A single tyrosine stood amid the arginines, lysines and aliphatic side chains of a largely helical site on an OsmC family protein from a Gemmatimonadota bacterium. This protein was the target for a 94-residue minibinder. All structures and outcomes described here were predicted by a model, and none has been checked by experiment.

Target sequence: MPEGVPSPHAIEVVWEGERRYRGGREGGATLLLDGDGGAGPSPVDGLLVSLAACSAIDVVEILEKRRTPATDLSVQVEFSRAPSPPRRLTDVRLRFRVHTASERQHVERAIELSLEKYCSVSSSLAPDVRTSWEVEIEAASENGSDGR

Starting binder: GKLSLAEAKEIMKEAFREFKASGSKNMDDFQDLVMEKLGVDADEAMDYMMDLAEEAEDADPDEVYAAFNPDDFDFAYNDPLAIFWYKVFYLLNQ

Here is the predicted structure of the unmutated complex.
């Protein structure tokens, strides 16, 4: 049997008309998803955003521990879906852009460890979803204007 | 010059024992002890700790969790690096 630990929090999702749904923890911040993609990202887009954010959190934390912090970071996500319903994700490619003084090999190691081992969202995807990544590394901010 | 992982591991065990004896639960304090004992900067200390965690990659998760009491440390199951710290501590507690 699964040995999961129940979360003390529940998520509520409230229909707001058409294909709009607002969700979050009671009393907490909310996000808006839109099945038509107009007023907010679609549910599949939301999953992909969560995947990228989860892995980015690990990368930022690892670079902090290396004392070569990211001064800027973004992730572009490219993906494919099966042609037939339910049109599940088949391939996801994360393109990181990281501004850091860290060496390339260390940034690559952080991404690899996150996506393969540490990221709970990544580990929760069906195992046959093919995930890949690449990274572009830029120099950290020179004047500290963004790094404070 | 550079220490082998086996040599660094023995030194990191000393850092871990001191960390536990100090009563601190803050992982930054542990990292500082590792840096101090090995005589290295944070970047190299992370390399040693990540290399060590990779040795535990195939370890039985039940054995890894049984190696320590999570209440003894600041990281909770929600810390983004929690499994990394569990693996490091598992090997240093042997």
């Amino acid at each position: 049997m699964p040995e999961g630990v129940p979360s003390p929090h529940a998520i509520e999702v409230v229909w707001e008309g058409e294909r709009r749904y607002r969700g979050g923890r009671e009393g907490g911040a909310t996000l808006l998803l839109d099945g038509d993609g107009g007023a907010g990202p679609s549910p599949v887009d939301g999953l992909l955003v969560s995947l990228a954010a989860c892995s980015a959190i690990d990368v930022v934390e690892i670079l902090e521990k290396r004392r070569t912090p990211a001064t800027d970071l973004s992730v572009q996500v490219e993906f494919s879906r099966a042609p037939s319903p339910p049109r599940r994700l088949t391939d996801v490619r994360l393109r990181f852009r990281v501004h850091t003084a860290s060496e390339r090999q260390h940034v690559e190691r952080a991404i690899e460890l996150s996506l393969e081992k540490y990221c709970s969202v990544s580990s929760s995807l069906a195992p046959d979803v093919r995930t890949s990544w690449e990274v572009e590394i830029e120099a950290a901010s020179e004047n500290g204007s963004d790094g404070r | 010059g550079k220490l082998s992982l086996a040599e660094a591991k023995e030194i990191m065990k000393e850092a871990f024992r001191e960390f536990k004896a100090s009563g601190s639960k803050n992982m930054d304090d542990f990292q500082d002890l590792v840096m101090e004992k090995l005589g290295v900067d944070a970047d190299e200390a992370m390399d040693y700790m990540m290399d060590l965690a990779e040795e535990a990659e195939d370890a039985d998760p039940d054995e890894v969790y049984a190696a320590f009491n999570p209440d003894d440390f600041d990281f909770a199951y929600n810390d983004p690096l929690a499994i990394f710290w569990y693996k490091v501590f598992y090997l240093l507690n042997q």

The binder's second and third helices faced the target's Lys65, Arg66, Arg67 and Arg109, while a loop and the sixth helix met its Ile62 and that tyrosine, Tyr118. Each variant was built from the best design so far, called the working design, and compared with it.

The first variant combined M35W, M50Y and I83F. Met35 had grazed the target's Arg67, Met50 had rested against its Ile62, Arg109 and Leu113, and Ile83 against Tyr118. The result was a large predicted loss, with no reliable placement of the binder. Three bulky rings may have overcrowded the interface, though none could be blamed individually.

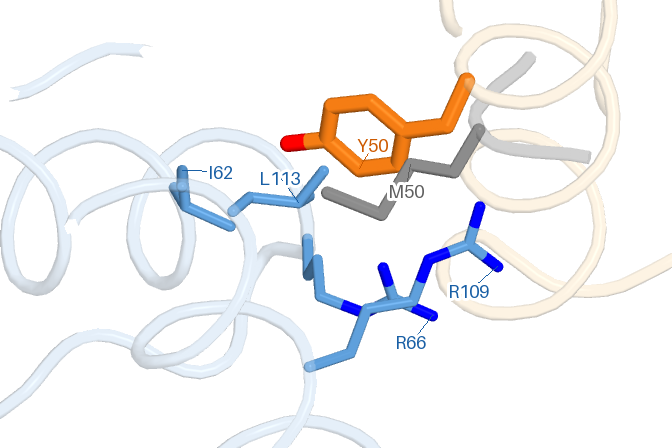
M50Y beside target Ile62, Arg66, Arg109 and Leu113, with the old side chain gray, the new one orange and the target's residues blue. Dashes in these pictures mark polar contacts in a single prediction; the discussion ignores those that don't recur across predictions.

Next came M46F, L81F and I83A. Met46, in the third helix, had contacted the target's Lys65 and Arg66; Leu81, in the loop, its Glu61, Ile62 and Tyr118; and Ile83 the same tyrosine. The calculation was indifferent, and the working design stood. Phe46 reached target Ile62 as Met50 lost it, Phe81 lay against Ile62 and Lys65, and Ala83 still met Tyr118, suggesting that packing had merely been redistributed.

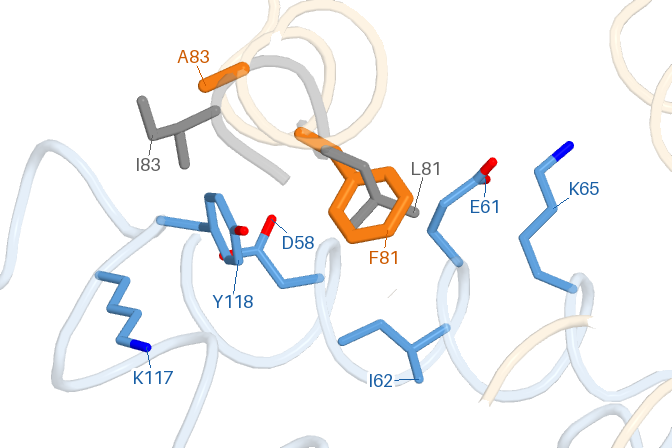
L81F and I83A with target Asp58, Glu61, Ile62, Lys65, Lys117 and Tyr118.

M27D altered a second-helix residue with no lasting target contact, and I83P replaced the isoleucine against target Tyr118. This pair was favored by the calculation and became the working design. Asp27 formed a salt bridge with target Lys65, and Pro83 kept the tyrosine contact, although Leu81 lost it. Either the added charge pair or proline's rigidity, which is often accommodated near the start of a helix, could have helped.

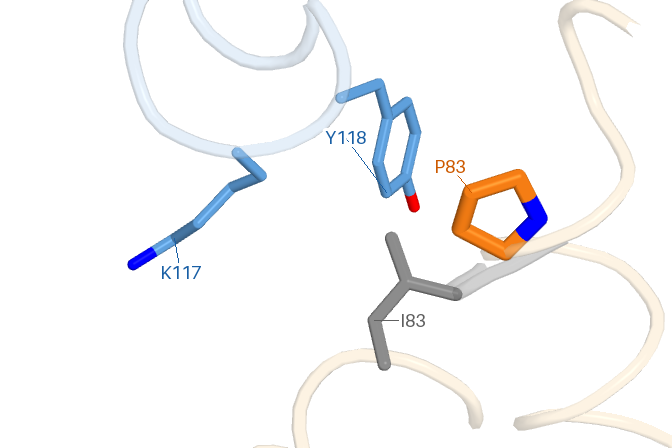
I83P beside target Lys117 and Tyr118.

M35E and D51L changed the methionine skirting target Arg67 and an aspartate paired with target Arg109. A predicted loss followed. Glu35 formed a salt bridge with Arg67, but Leu51 made no steady contact, and the binder's Asp47 and Met50 also let go of Arg109. Loosening the hold on that arginine probably cost more than the new bridge returned.

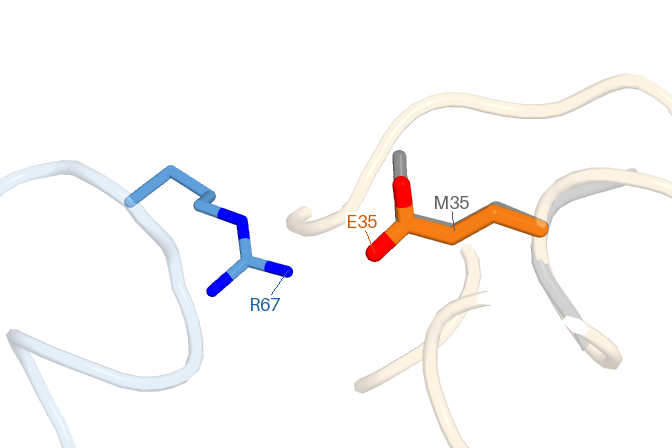
M35E beside target Arg67.

Q31P and D43L were then tested together. Gln31 had hydrogen-bonded to the backbone of target Lys65, while Asp43 had held target Arg66 by a salt bridge and a backbone hydrogen bond, and had also bonded to His106. The calculation strongly disfavored the variant and gave no trustworthy complex. Proline may have distorted the second helix, and leucine cannot supply aspartate's polar side-chain contacts.

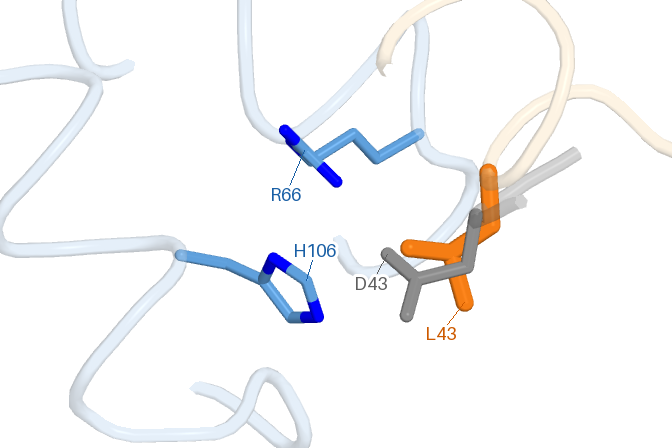
D43L beside target Arg66 and His106.

Two loop changes followed, E57Q and D79R. The binder's Glu57 had packed and formed a salt bridge with target Lys117, whereas Asp79 had no steady partner. The prediction was essentially unchanged, and neither was kept. Gln57 only brushed the lysine and Arg79 found no partner, while Leu81 regained target Tyr118. The bridge to Lys117 thus appeared dispensable.

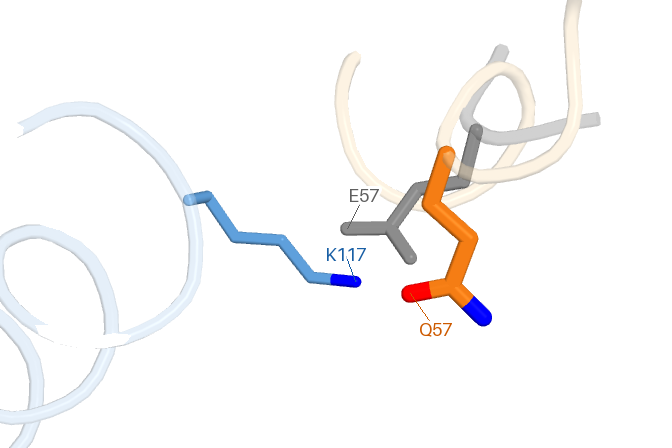
E57Q beside target Lys117.

Another variant carried A42W, N78W and L81S. Ala42 had sat against target Arg67, Asn78 had made no consistent contact, and Leu81 had lain on the target's Glu61, Ile62 and Lys65. The predicted loss was large, and the binding arrangement became uncertain. Tryptophan may not have fitted alanine's space, and serine would have removed much of the loop's nonpolar contact.

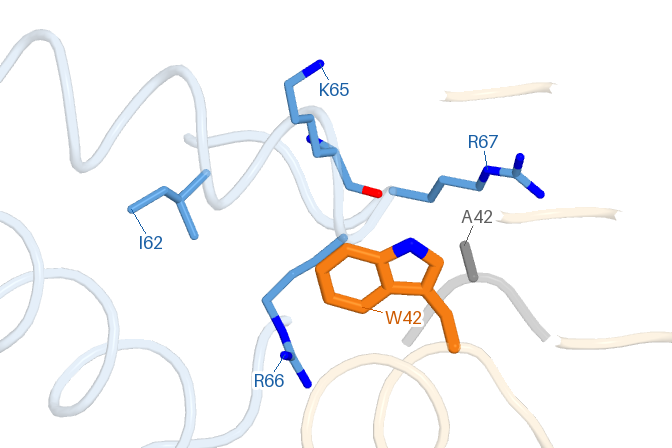
A42W with target Ile62, Lys65, Arg66 and Arg67.

D27P, Q31R and E57I replaced, respectively, the salt bridge to target Lys65, the glutamine bonded to that lysine's backbone, and the glutamate paired with target Lys117. The combination was disfavored by the calculation. Ile57 packed on Lys117 and made a backbone hydrogen bond with it, but Pro27 hardly reached Lys65. Arg31 preserved the backbone bond while bringing positive charge close to target Arg67. The lost bridge to Lys65 and this repulsion were plausible causes.

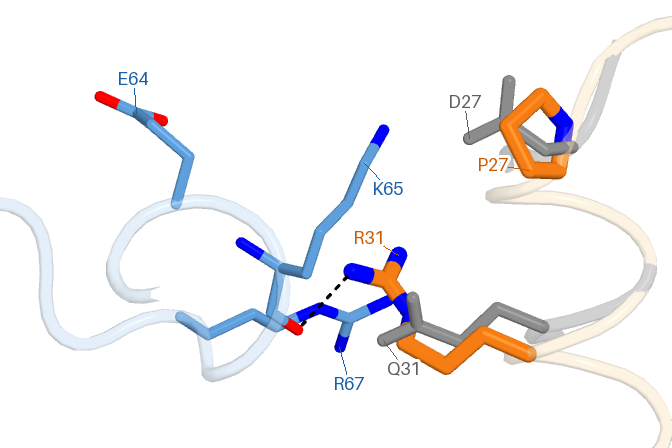
Q31R and D27P with target Glu64, Lys65 and Arg67.

D47T was paired with E57Q, removing the salt bridges from Asp47 to the target's Arg66 and Arg109 and from Glu57 to its Lys117. Neither a gain nor a loss was predicted, so the working design remained. Thr47 hydrogen-bonded to Arg66, Gln57 lay against Lys117, and Met50 gained a backbone hydrogen bond with Arg109. Neutral contacts apparently sufficed at these positions.

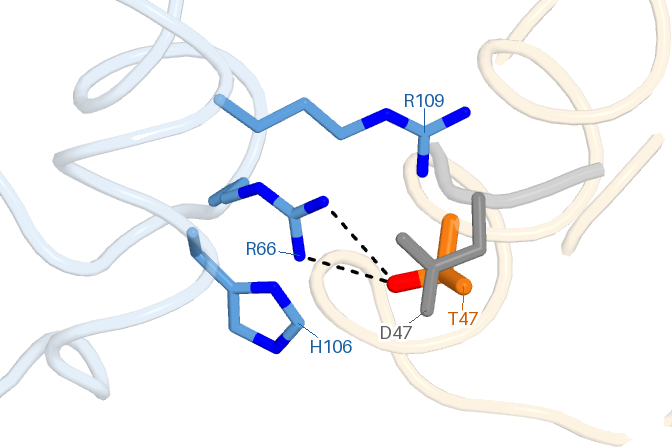
D47T with target Arg66, His106 and Arg109.

D47T and D79R were then joined by L81I. Asp47 had bridged the target's Arg66 and Arg109, Asp79 had been unengaged, and Leu81 had touched the target's Glu61, Ile62 and Lys65. This produced a predicted gain, and all three changes were carried forward. Ile81 fitted against the target's Asp58, Glu61, Ile62 and Tyr118, Thr47 bonded to Arg66, and Arg79 remained free. Because the other two changes had appeared in neutral variants, the branched isoleucine was the likeliest contributor, although it was never tested alone.

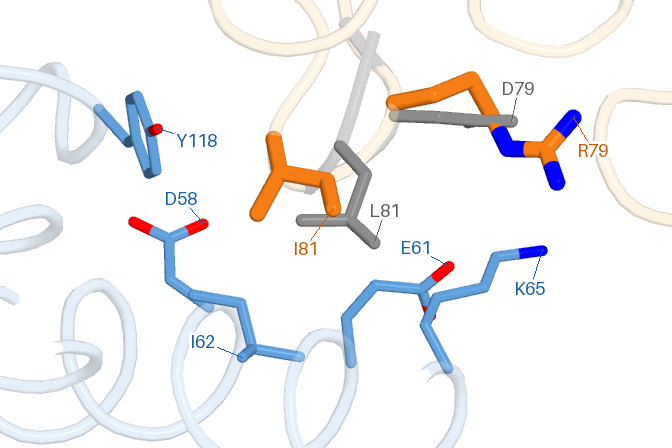
L81I and D79R with target Asp58, Glu61, Ile62, Lys65 and Tyr118.

The next variant comprised D43N, M46F and I81L. Asp43 had engaged the target's Arg66 and His106, Met46 its Lys65 and Arg66, and Ile81 the patch from Asp58 to Tyr118. The calculation disfavored it. Asn43 retained the hydrogen bonds without the salt bridge, Phe46 again reached target Ile62 as Met50 lost it, and Leu81 missed target Asp58. With Phe46 tolerated earlier, the missing charge or the altered loop packing seemed the better explanation.

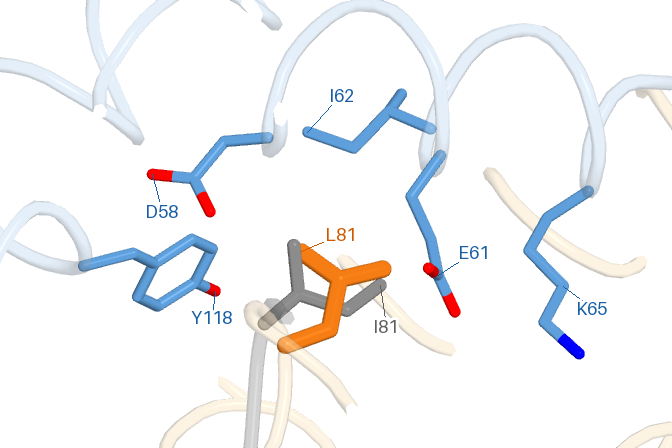
I81L with target Asp58, Glu61, Ile62, Lys65 and Tyr118.

Q31D, M35L and M46L changed three residues lying along the target's basic stretch: Gln31 at Lys65, Met35 at Arg67, and Met46 at Lys65 and Arg66. A large loss was predicted, with no dependable model of the complex. Aspartate may have been too short for glutamine's backbone bond, and leucine less adaptable than methionine, but these effects could not be separated.

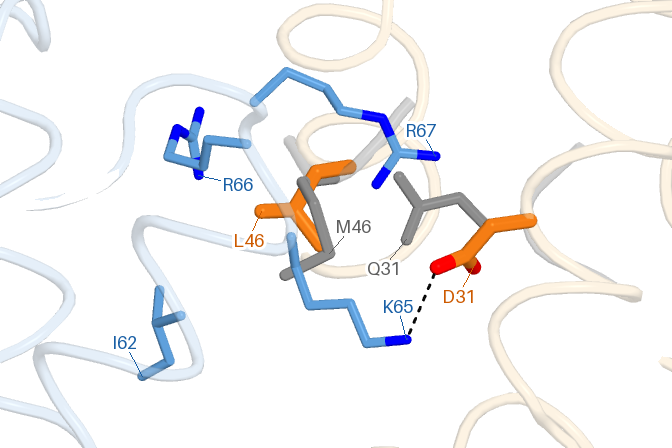
M46L and Q31D with target Ile62, Lys65, Arg66 and Arg67.

M50L and P83G followed. Met50 had contacted the target's Ile62, Arg109 and Leu113, and Pro83 its Tyr118. The variant came out level in the calculation and was not adopted. Leu50 kept Arg109 and Leu113, while the binder's Met46 took over Ile62, which may have compensated. Gly83 scarcely met the tyrosine, suggesting that side-chain packing from this position mattered little.

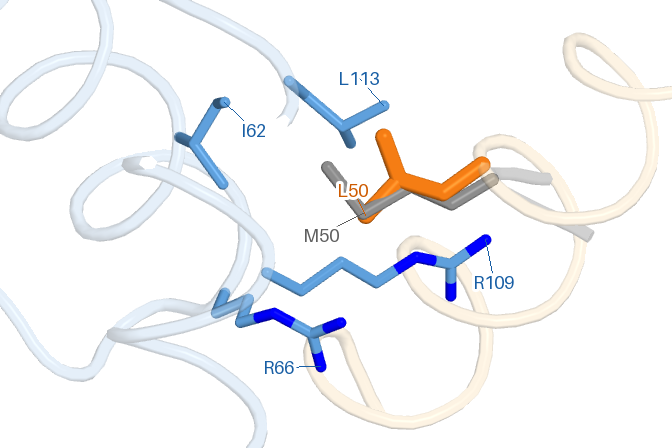
M50L with target Ile62, Arg66, Arg109 and Leu113.

T47D and I81L restored two starting residues, replacing the threonine bonded to target Arg66 and the isoleucine beside target Asp58 and Tyr118. The outcome was a predicted loss. Asp47 recovered its bridges to the target's Arg66 and Arg109, and Arg79 paired with target Glu61, yet Leu81 lost Asp58 and Met35 left target Arg67. Extra salt bridges were evidently not enough, and the result again pointed toward isoleucine at position 81.

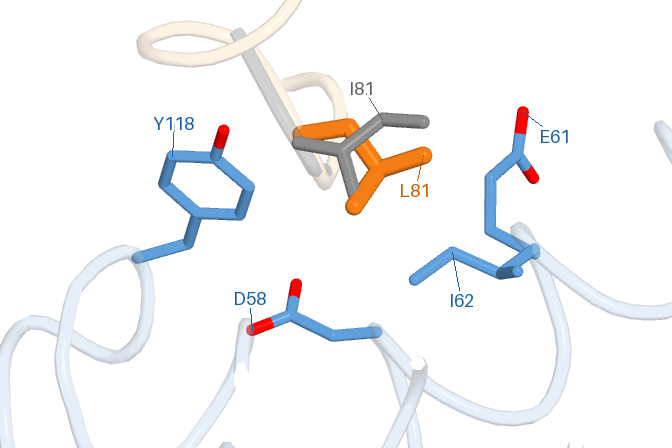
I81L with target Asp58, Glu61, Ile62 and Tyr118.

M50I and E54K both concerned target Arg109, which Met50 had contacted along with Ile62 and Leu113, and with which Glu54 had formed a salt bridge. This pair was heavily disfavored by the calculation. Ile50 retained only Leu113, Lys54 placed like charge beside the arginine, and the binder's Asp51 lost its bridge too. Repulsion and poorer packing had probably undone this part of the interface.

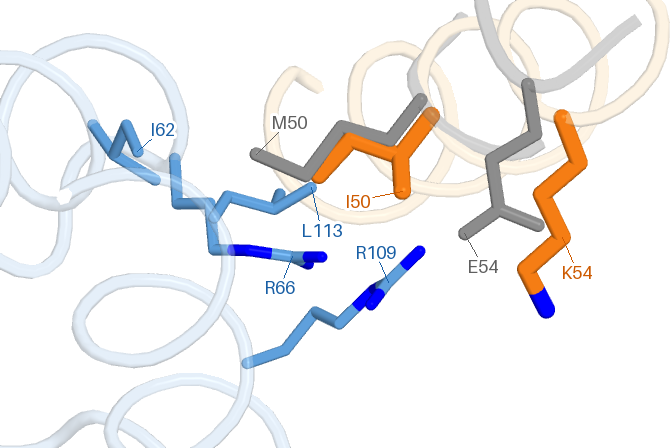
M50I and E54K with target Ile62, Arg66, Arg109 and Leu113.

Q31R was revisited with A42V. Gln31 had bonded to and lain against target Lys65, and Ala42 had nestled against the target's Arg66 and Arg67. The predicted loss was severe, leaving no credible placement. Since Arg31 had earlier permitted a defined complex, suspicion fell on valine, which is bulkier than alanine and less suited to a helix, though the added positive charge may have contributed.

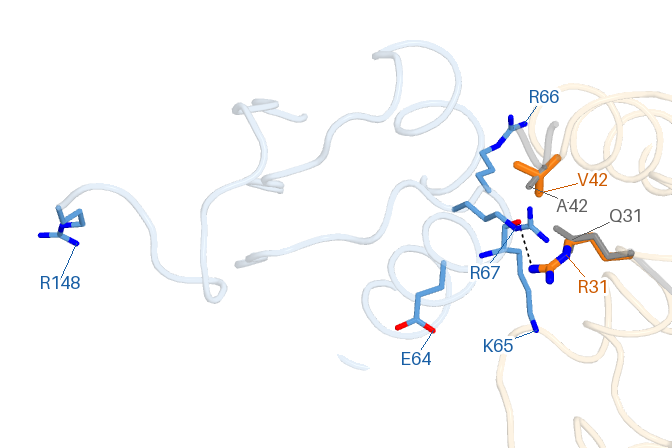
A42V and Q31R with target Glu64, Lys65, Arg66, Arg67 and Arg148.

E57Q was combined with A76L. Glu57 had been paired with target Lys117, and Ala76, in the fifth helix, had no regular target contact. The calculation favored this variant, which became the working design. Gln57 made a backbone hydrogen bond with Lys117, Met46 reached target Ile62, and Arg79 formed a salt bridge with target Glu61. Leu76 made no steady contact, and E57Q had previously appeared in neutral variants, so the contacts did not fully explain the gain; leucine may have acted within the binder.

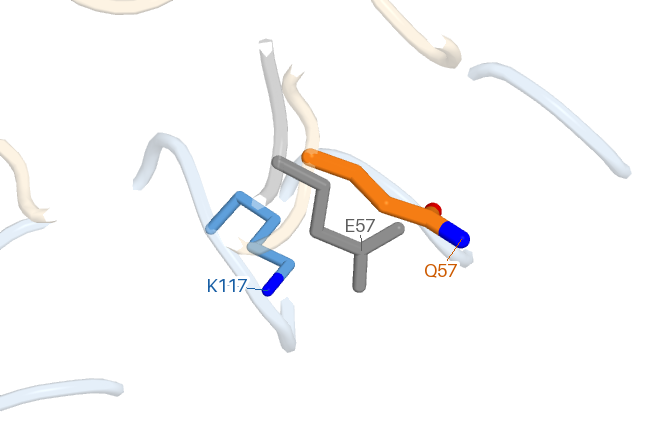
E57Q beside target Lys117.

That design was the best overall. It carried M27D, D47T, E57Q, A76L, D79R, L81I and I83P, and showed a large predicted gain over the start, with a confidently modelled interface.

Final binder: GKLSLAEAKEIMKEAFREFKASGSKNDDDFQDLVMEKLGVDADEAMTYMMDLAEEAQDADPDEVYAAFNPDDFDFLYNRPIAPFWYKVFYLLNQ

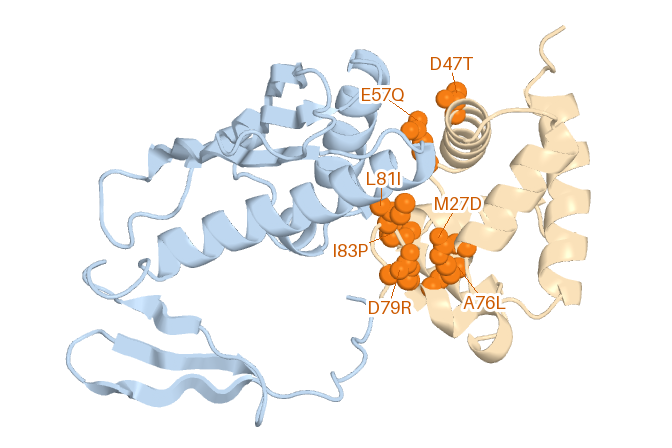
The final complex, with the target pale blue, the binder pale orange and the side chains that differ from the start as orange spheres.

Taken together, the predictions favored acidic binder residues facing the target's basic side chains: Asp27 and Asp28 at Lys65, Asp32 at Arg67, Asp43 at Arg66, and Asp51 and Glu54 at Arg109. Neutral polar residues served at positions 47 and 57, and glutamine suited position 31, where it reached the backbone of target Lys65. For packing, they favored a small alanine at 42, methionine at 46, methionine or leucine at 50, and isoleucine at 81 against the target's Ile62 and Tyr118, whereas position 83 tolerated several small side chains. They disfavored variants that placed positive charge near the target's Arg67 or Arg109, enlarged position 42, put proline in the second helix, or removed the acids at 43, 51 or 54. Because changes were always made in groups, these preferences remain inferences about the individual positions.